A binder at this site had to cover a largely nonpolar surface spread over strands, loops and a helix, while also accommodating the positively charged side chains and exposed backbone groups among them. The target was a transferase from Pseudomonadota, and the binder was a 73-residue helical minibinder. All structures and binding outcomes came from a model's predictions for each variant, and none was measured.

Target sequence: MTIYALKGVSPQLPPPGEYWVAPNATVIGNVSLAREASLWFGVSARADHEPIAIGEGSNVQENAVLHVDPGFPIQVGKHCTIGHNAILHGCTVDDGVIVGMGAIVMNGAHIGAGSIVAAGAVVTEGKAFPPHSLIVGAPAKVMRTLEPEAAARLTLAAVKYVANWKSMTQDLVALD

Starting binder: MTPPERRAVELFGRLQRALEAEDNEAFVDTAIEIYLHLIDADFTQPAFDYFMDKLDLYLIAFKESLARREARQ

The binder met the target through helices 2 and 3. Each trial was compared with the parent sequence, meaning the best design up to that point.

## Trial 1: I32W and I60L

Following I32W and I60L, the binder was predicted to bind far less tightly. In helix 2, I32 had rested against target L134, R144 and L146. Tryptophan kept only L146 of these and reached target I116, A150 and L154, while binder I39 lost target A157. In helix 3, L60 retained the contact with target A119. The bulky indole was the likelier cause, although neither change was tested alone.

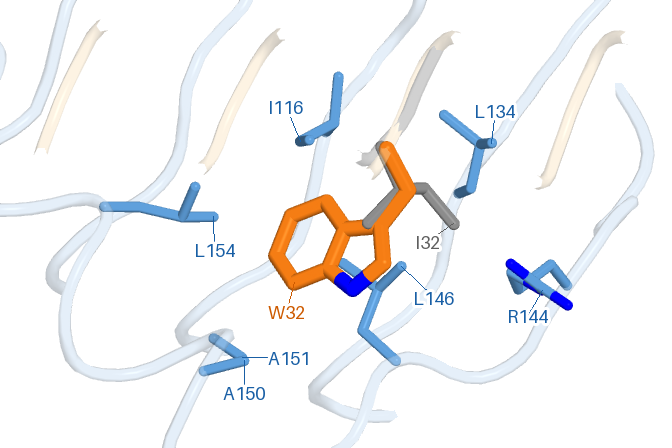
I32W is shown with the old side chain gray, the new one orange and target residues blue, including I116, L134, R144 and L146. In every panel, a dashed line is a polar contact in that particular model; the text goes by what most predictions agree on, which may be fewer bonds.

## Trial 2: I39D and D56V

After I39D and D56V, predicted affinity was much lower, and the binder could not be placed reliably. I39 had lain against target L154, L156 and A157, a nonpolar patch poorly suited to a carboxylate. D56, in helix 3, had hydrogen-bonded to the backbone of target M101, which a valine side chain cannot do. Either mismatch might have sufficed.

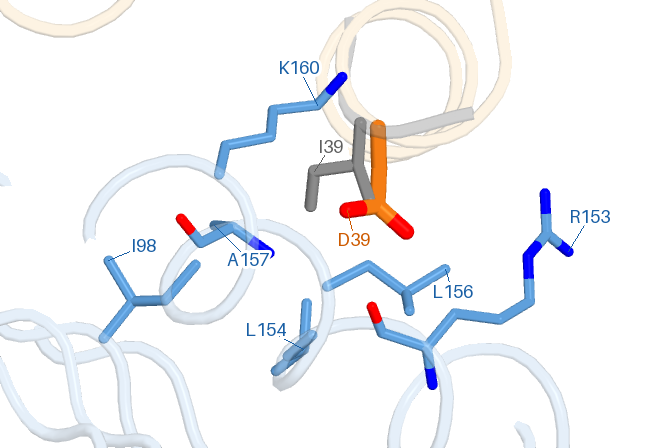
I39D is superimposed on the parent pose near target L154, L156, A157 and K160.

## Trial 3: D56W

Per the model, binding after D56W moved sharply downward, with no dependable pose. Aspartate had fitted against target loop residues M101 and A119. Tryptophan probably demanded too much room there, and it could not replace aspartate as a hydrogen-bond acceptor.

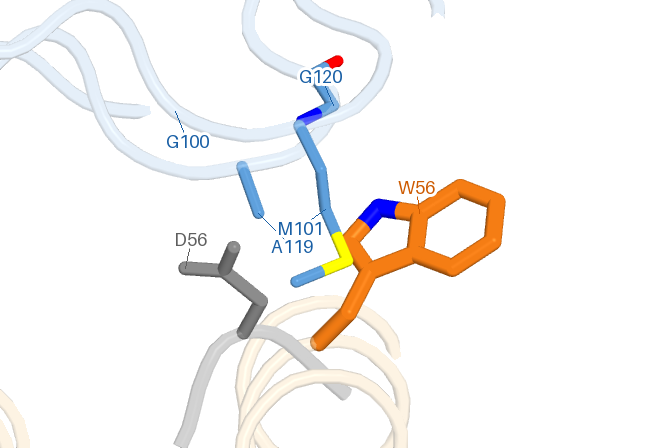
D56W is shown with target G100, M101, A119 and G120.

## Trial 4: I32V and Y35W

Following I32V and Y35W, the binder was expected to hold the target much less tightly. Valine shortened the side chain facing target L134 and L146, while tryptophan enlarged the ring that had touched target I116. The variant's placement was uncertain, so contacts could not distinguish lost packing from crowding.

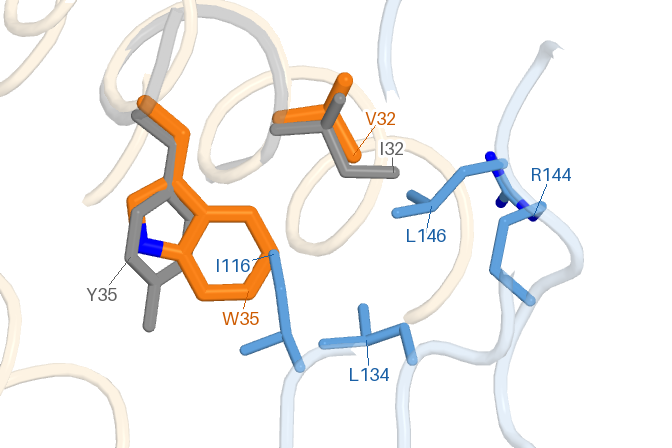
I32V and Y35W are overlaid on the parent pose beside target I116, L134, R144 and L146.

## Trial 5: I32Q

After I32Q, computed affinity was far lower, and no trustworthy arrangement emerged. Isoleucine had offered a branched hydrocarbon to target L134 and L146. Burying a polar amide there would probably cost hydrogen bonds to water that the leucine side chains could not repay.

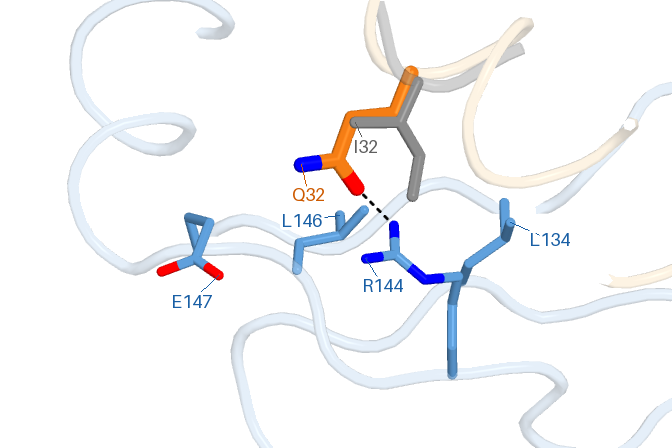
I32Q is shown with target L134, R144, L146 and E147.

## Trial 6: Y35V and D56M

Modelled binding after Y35V and D56M fell steeply, leaving the pose unresolved. Valine removed the ring that had met target I116, and methionine removed the carboxylate bonded to the target M101 backbone. Both losses were plausible causes.

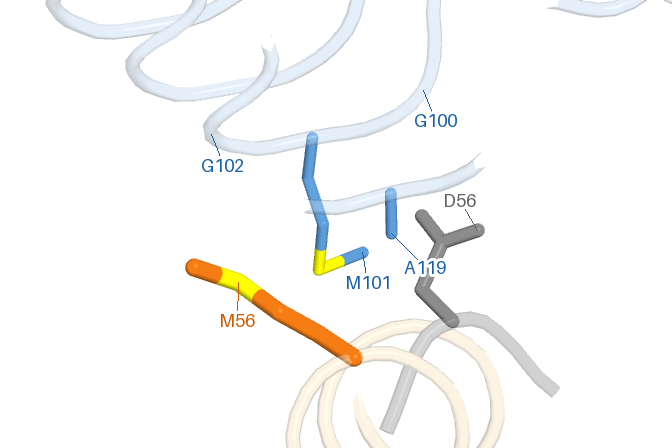
D56M is shown with target G100, M101, G102 and A119.

## Trial 7: I60F and K63S

Following I60F and K63S, the binder was predicted to bind less tightly. F60 extended its helix 3 contact from target A119 to M101 and G120. However, K63 had hydrogen-bonded to the target G120 backbone and leaned on G137, whereas serine only grazed the target. Losing lysine's reach may have outweighed the added packing, though the ring itself might also have fitted poorly.

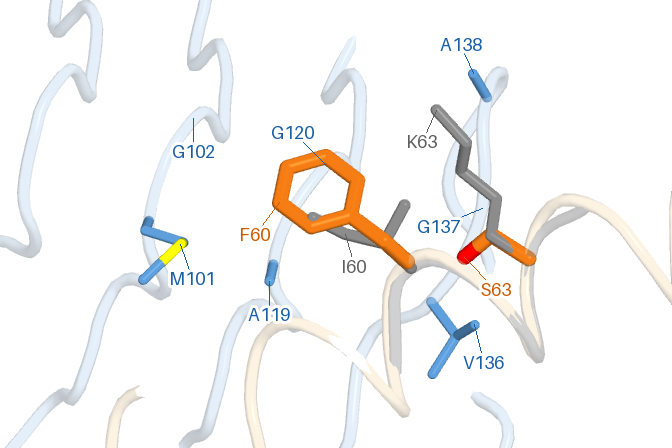
I60F and K63S are shown with target M101, A119, G120 and G137.

## Trial 8: I32Y

After I32Y, predicted affinity was much lower, and the model found no convincing placement. Tyrosine's rigid ring and polar hydroxyl presumably suited the space beside target L134, R144 and L146 less well than compact isoleucine.

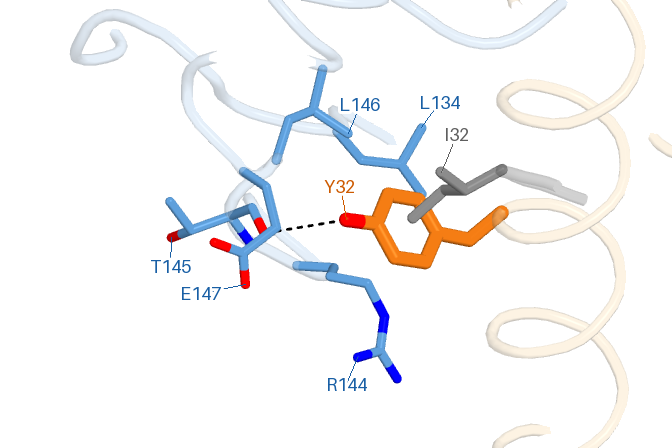
I32Y is shown with target L134, R144 and L146.

## Trial 9: V28E and I32Q

Per the model, binding after V28E and I32Q moved far downward, and the binder shifted. In helix 2, V28 had touched target L134 and R144, but glutamate found no lasting partner. Q32 left isoleucine's site for target M143. Binder Y35 and L36 gained contacts, yet D29 lost its salt bridge to target R144, and L36 and I39 lost target A150 and L156, respectively. The polar pair appeared to unseat helix 2.

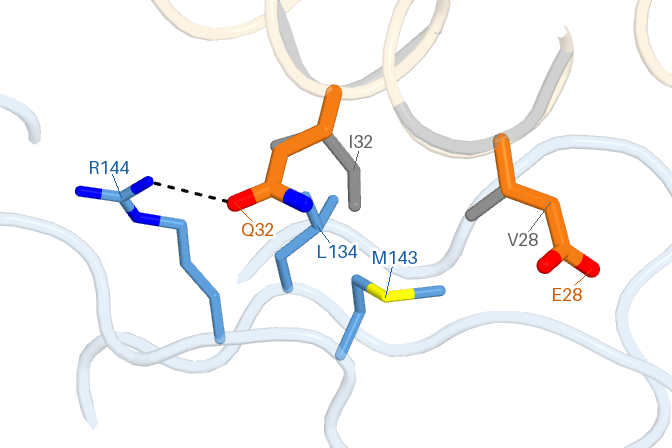
I32Q and V28E are shown near target L134, M143 and R144, with the parent binder laid onto the new pose.

## Trial 10: L38D and Q45F

Following L38D and Q45F, the binder was predicted to bind more tightly, and both changes entered the parent sequence. In helix 3, Q45 had touched and hydrogen-bonded to target N164. Phenylalanine gave up that bond but lay across target K160, Y161 and N164. Binder F48 also gained target A157 and Y161, and binder L57 gained M101. Position 38 only brushed target K160 before and after, so aromatic packing along the target helix seemed the likelier explanation, though this trial did not isolate it.

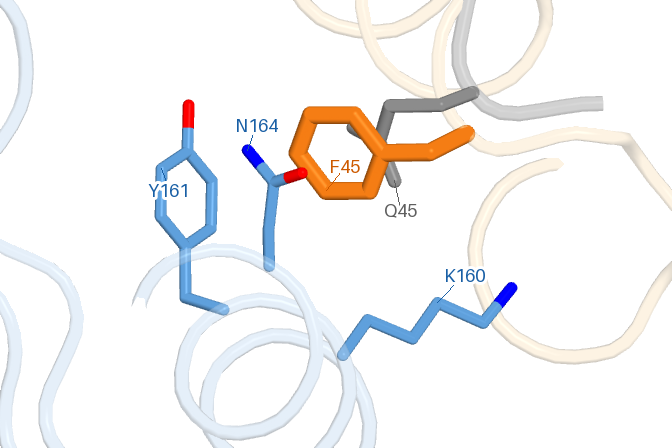
Q45F is shown with target K160, Y161 and N164.

## Trial 11: I39M

After I39M, computed affinity was higher, and the change was carried forward. Like isoleucine, methionine contacted target L154, L156 and A157 and kept a backbone hydrogen bond to K160. These unchanged partners did not explain the gain, although a longer, more flexible side chain may have fitted the patch more closely.

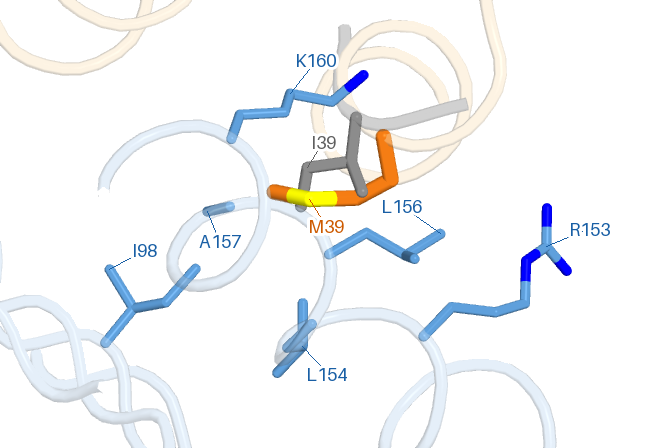
I39M is shown with target L154, L156, A157 and K160.

## Trial 12: D38Y and F48M

Modelled binding after D38Y and F48M dropped far below that of the parent sequence. Y38 gained packing against target A157 and K160, but M48 lost phenylalanine's hold on A157, K160 and Y161. Binder F45 also parted from K160 and Y161, and backbone hydrogen bonding to K160 passed from binder M39 to Y38 and A41. A ring at position 38 apparently could not substitute for one at 48.

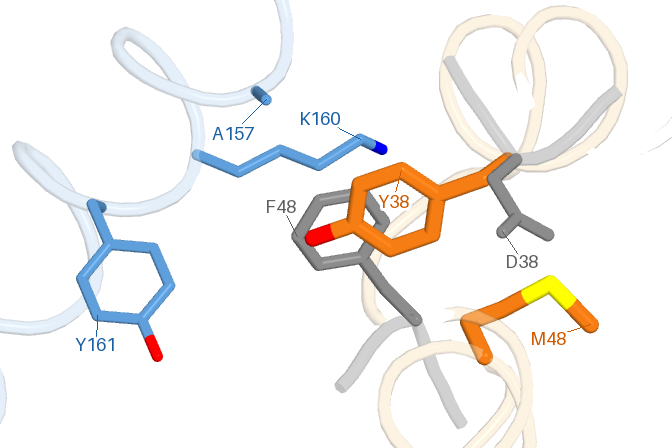
F48M and D38Y are shown with target A157, K160 and Y161.

## Trial 13: E20D and D38L

Following E20D and D38L, the binder was expected to bind about as tightly as the parent sequence, which was retained. Position 20, in helix 1, made no persistent target contact, and position 38 still only skimmed target K160. Binder E25 gained a salt bridge to target R144, while F48 lost target Y161 and L57 lost target M101. That restoring leucine made little difference pointed to Q45F as the source of the gain in trial 10.

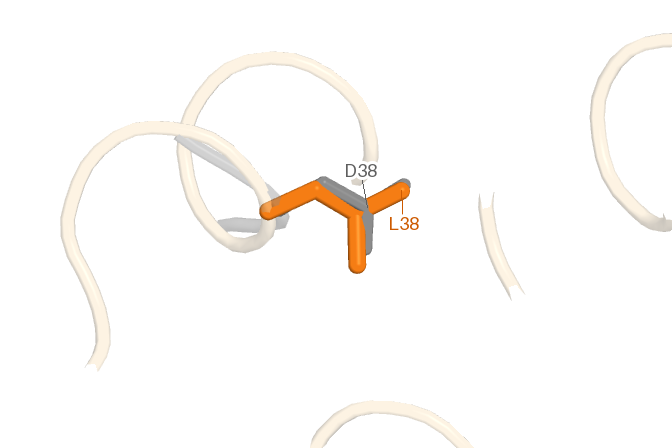
D38L is shown with no target residue close enough to be drawn.

## Trial 14: F48I and E70R

After F48I and E70R, predicted affinity was far lower. Isoleucine kept target K160 but no longer reached A157 or Y161, and binder L57 lost target M101. Position 70, late in helix 3, went from no stable contact to a glancing one with target A138. As in trial 12, removal of the F48 ring was the likelier cause, though it was never tested alone.

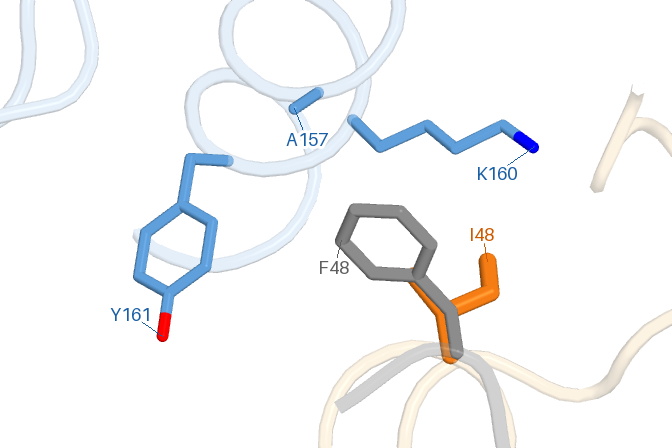
F48I is shown with target A157, K160 and Y161.

## Trial 15: V28W and D40F

Per the model, binding after V28W and D40F moved strongly downward. W28 kept target M143 and exchanged R144 for L134 and V136. F40 gave up aspartate's salt bridge to target R153 and settled against L156. Binder L36 lost target R153, and M39 lost target L154 and L156. New backbone hydrogen bonds to target K160 apparently did not offset this disruption along helix 2.

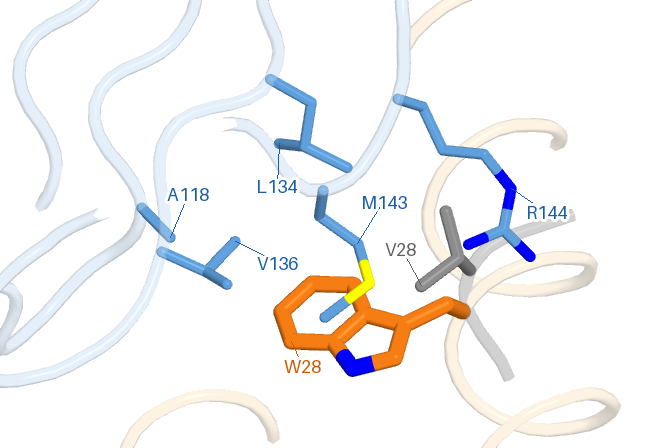
V28W is shown with target L134, V136, M143 and R144.

## Trial 16: D56E and I60T

Following D56E and I60T, the binder was predicted to bind much less tightly. Glutamate preserved the charge but lost the hydrogen bond to the target M101 backbone, only grazing G120. Threonine lost isoleucine's packing against target M101 and A119, and binder M39 lost its backbone bond to target K160. Side-chain length probably mattered at position 56, although I60T may have shared responsibility.

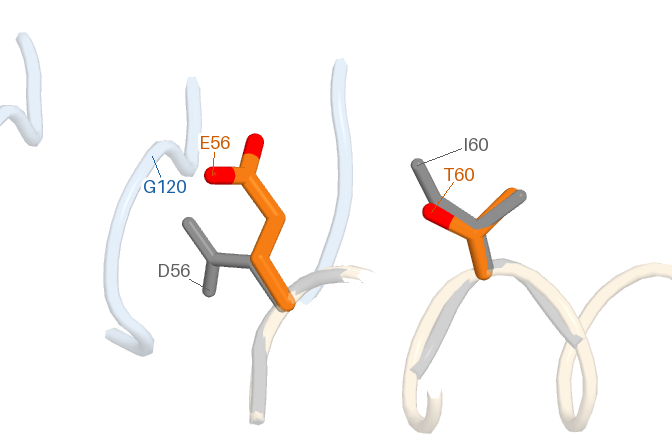
D56E and I60T are shown near target G120, with the parent binder laid onto the new pose.

## The best design and what the site favored

The best design was the variant from trial 11, carrying L38D, I39M and Q45F. Its predicted binding was far better than that of the starting binder, and its interface was modelled with confidence.

Final binder: MTPPERRAVELFGRLQRALEAEDNEAFVDTAIEIYLHDMDADFTFPAFDYFMDKLDLYLIAFKESLARREARQ

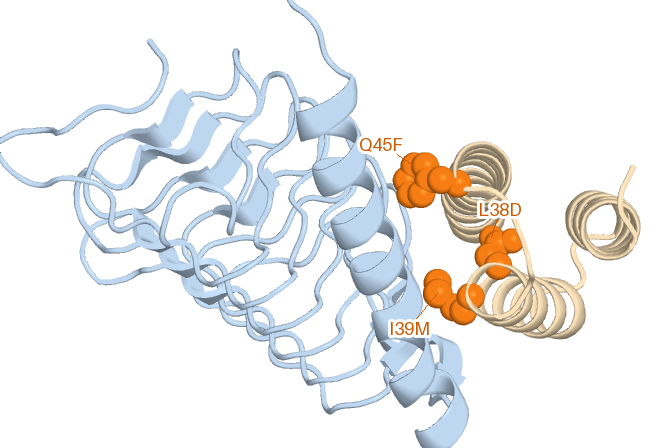
The whole complex is shown with the target pale blue, the binder pale orange and the side chains that differ from the start as orange spheres.

On binder helix 2, the predictions favored nonpolar side chains of the right shape: isoleucine at 32 against target L134 and L146, and methionine at 39 against target L154, L156 and A157. Binder V28, Y35 and L36 completed that face, with D29 and D40 pairing with target R144 and R153. On helix 3, they favored phenylalanines at 45 and 48 along target K160 and Y161, a short aspartate at 56 for the target M101 backbone and, less certainly, a long lysine at 63 for the target G120 backbone.

Binder positions 20 and 38 appeared tolerant of some variation. The predictions argued against polar or aromatic residues at 32, bulk at 56 and, from paired changes only, charge at 28 or 39 and loss of the ring at 48 or the salt bridge at 40.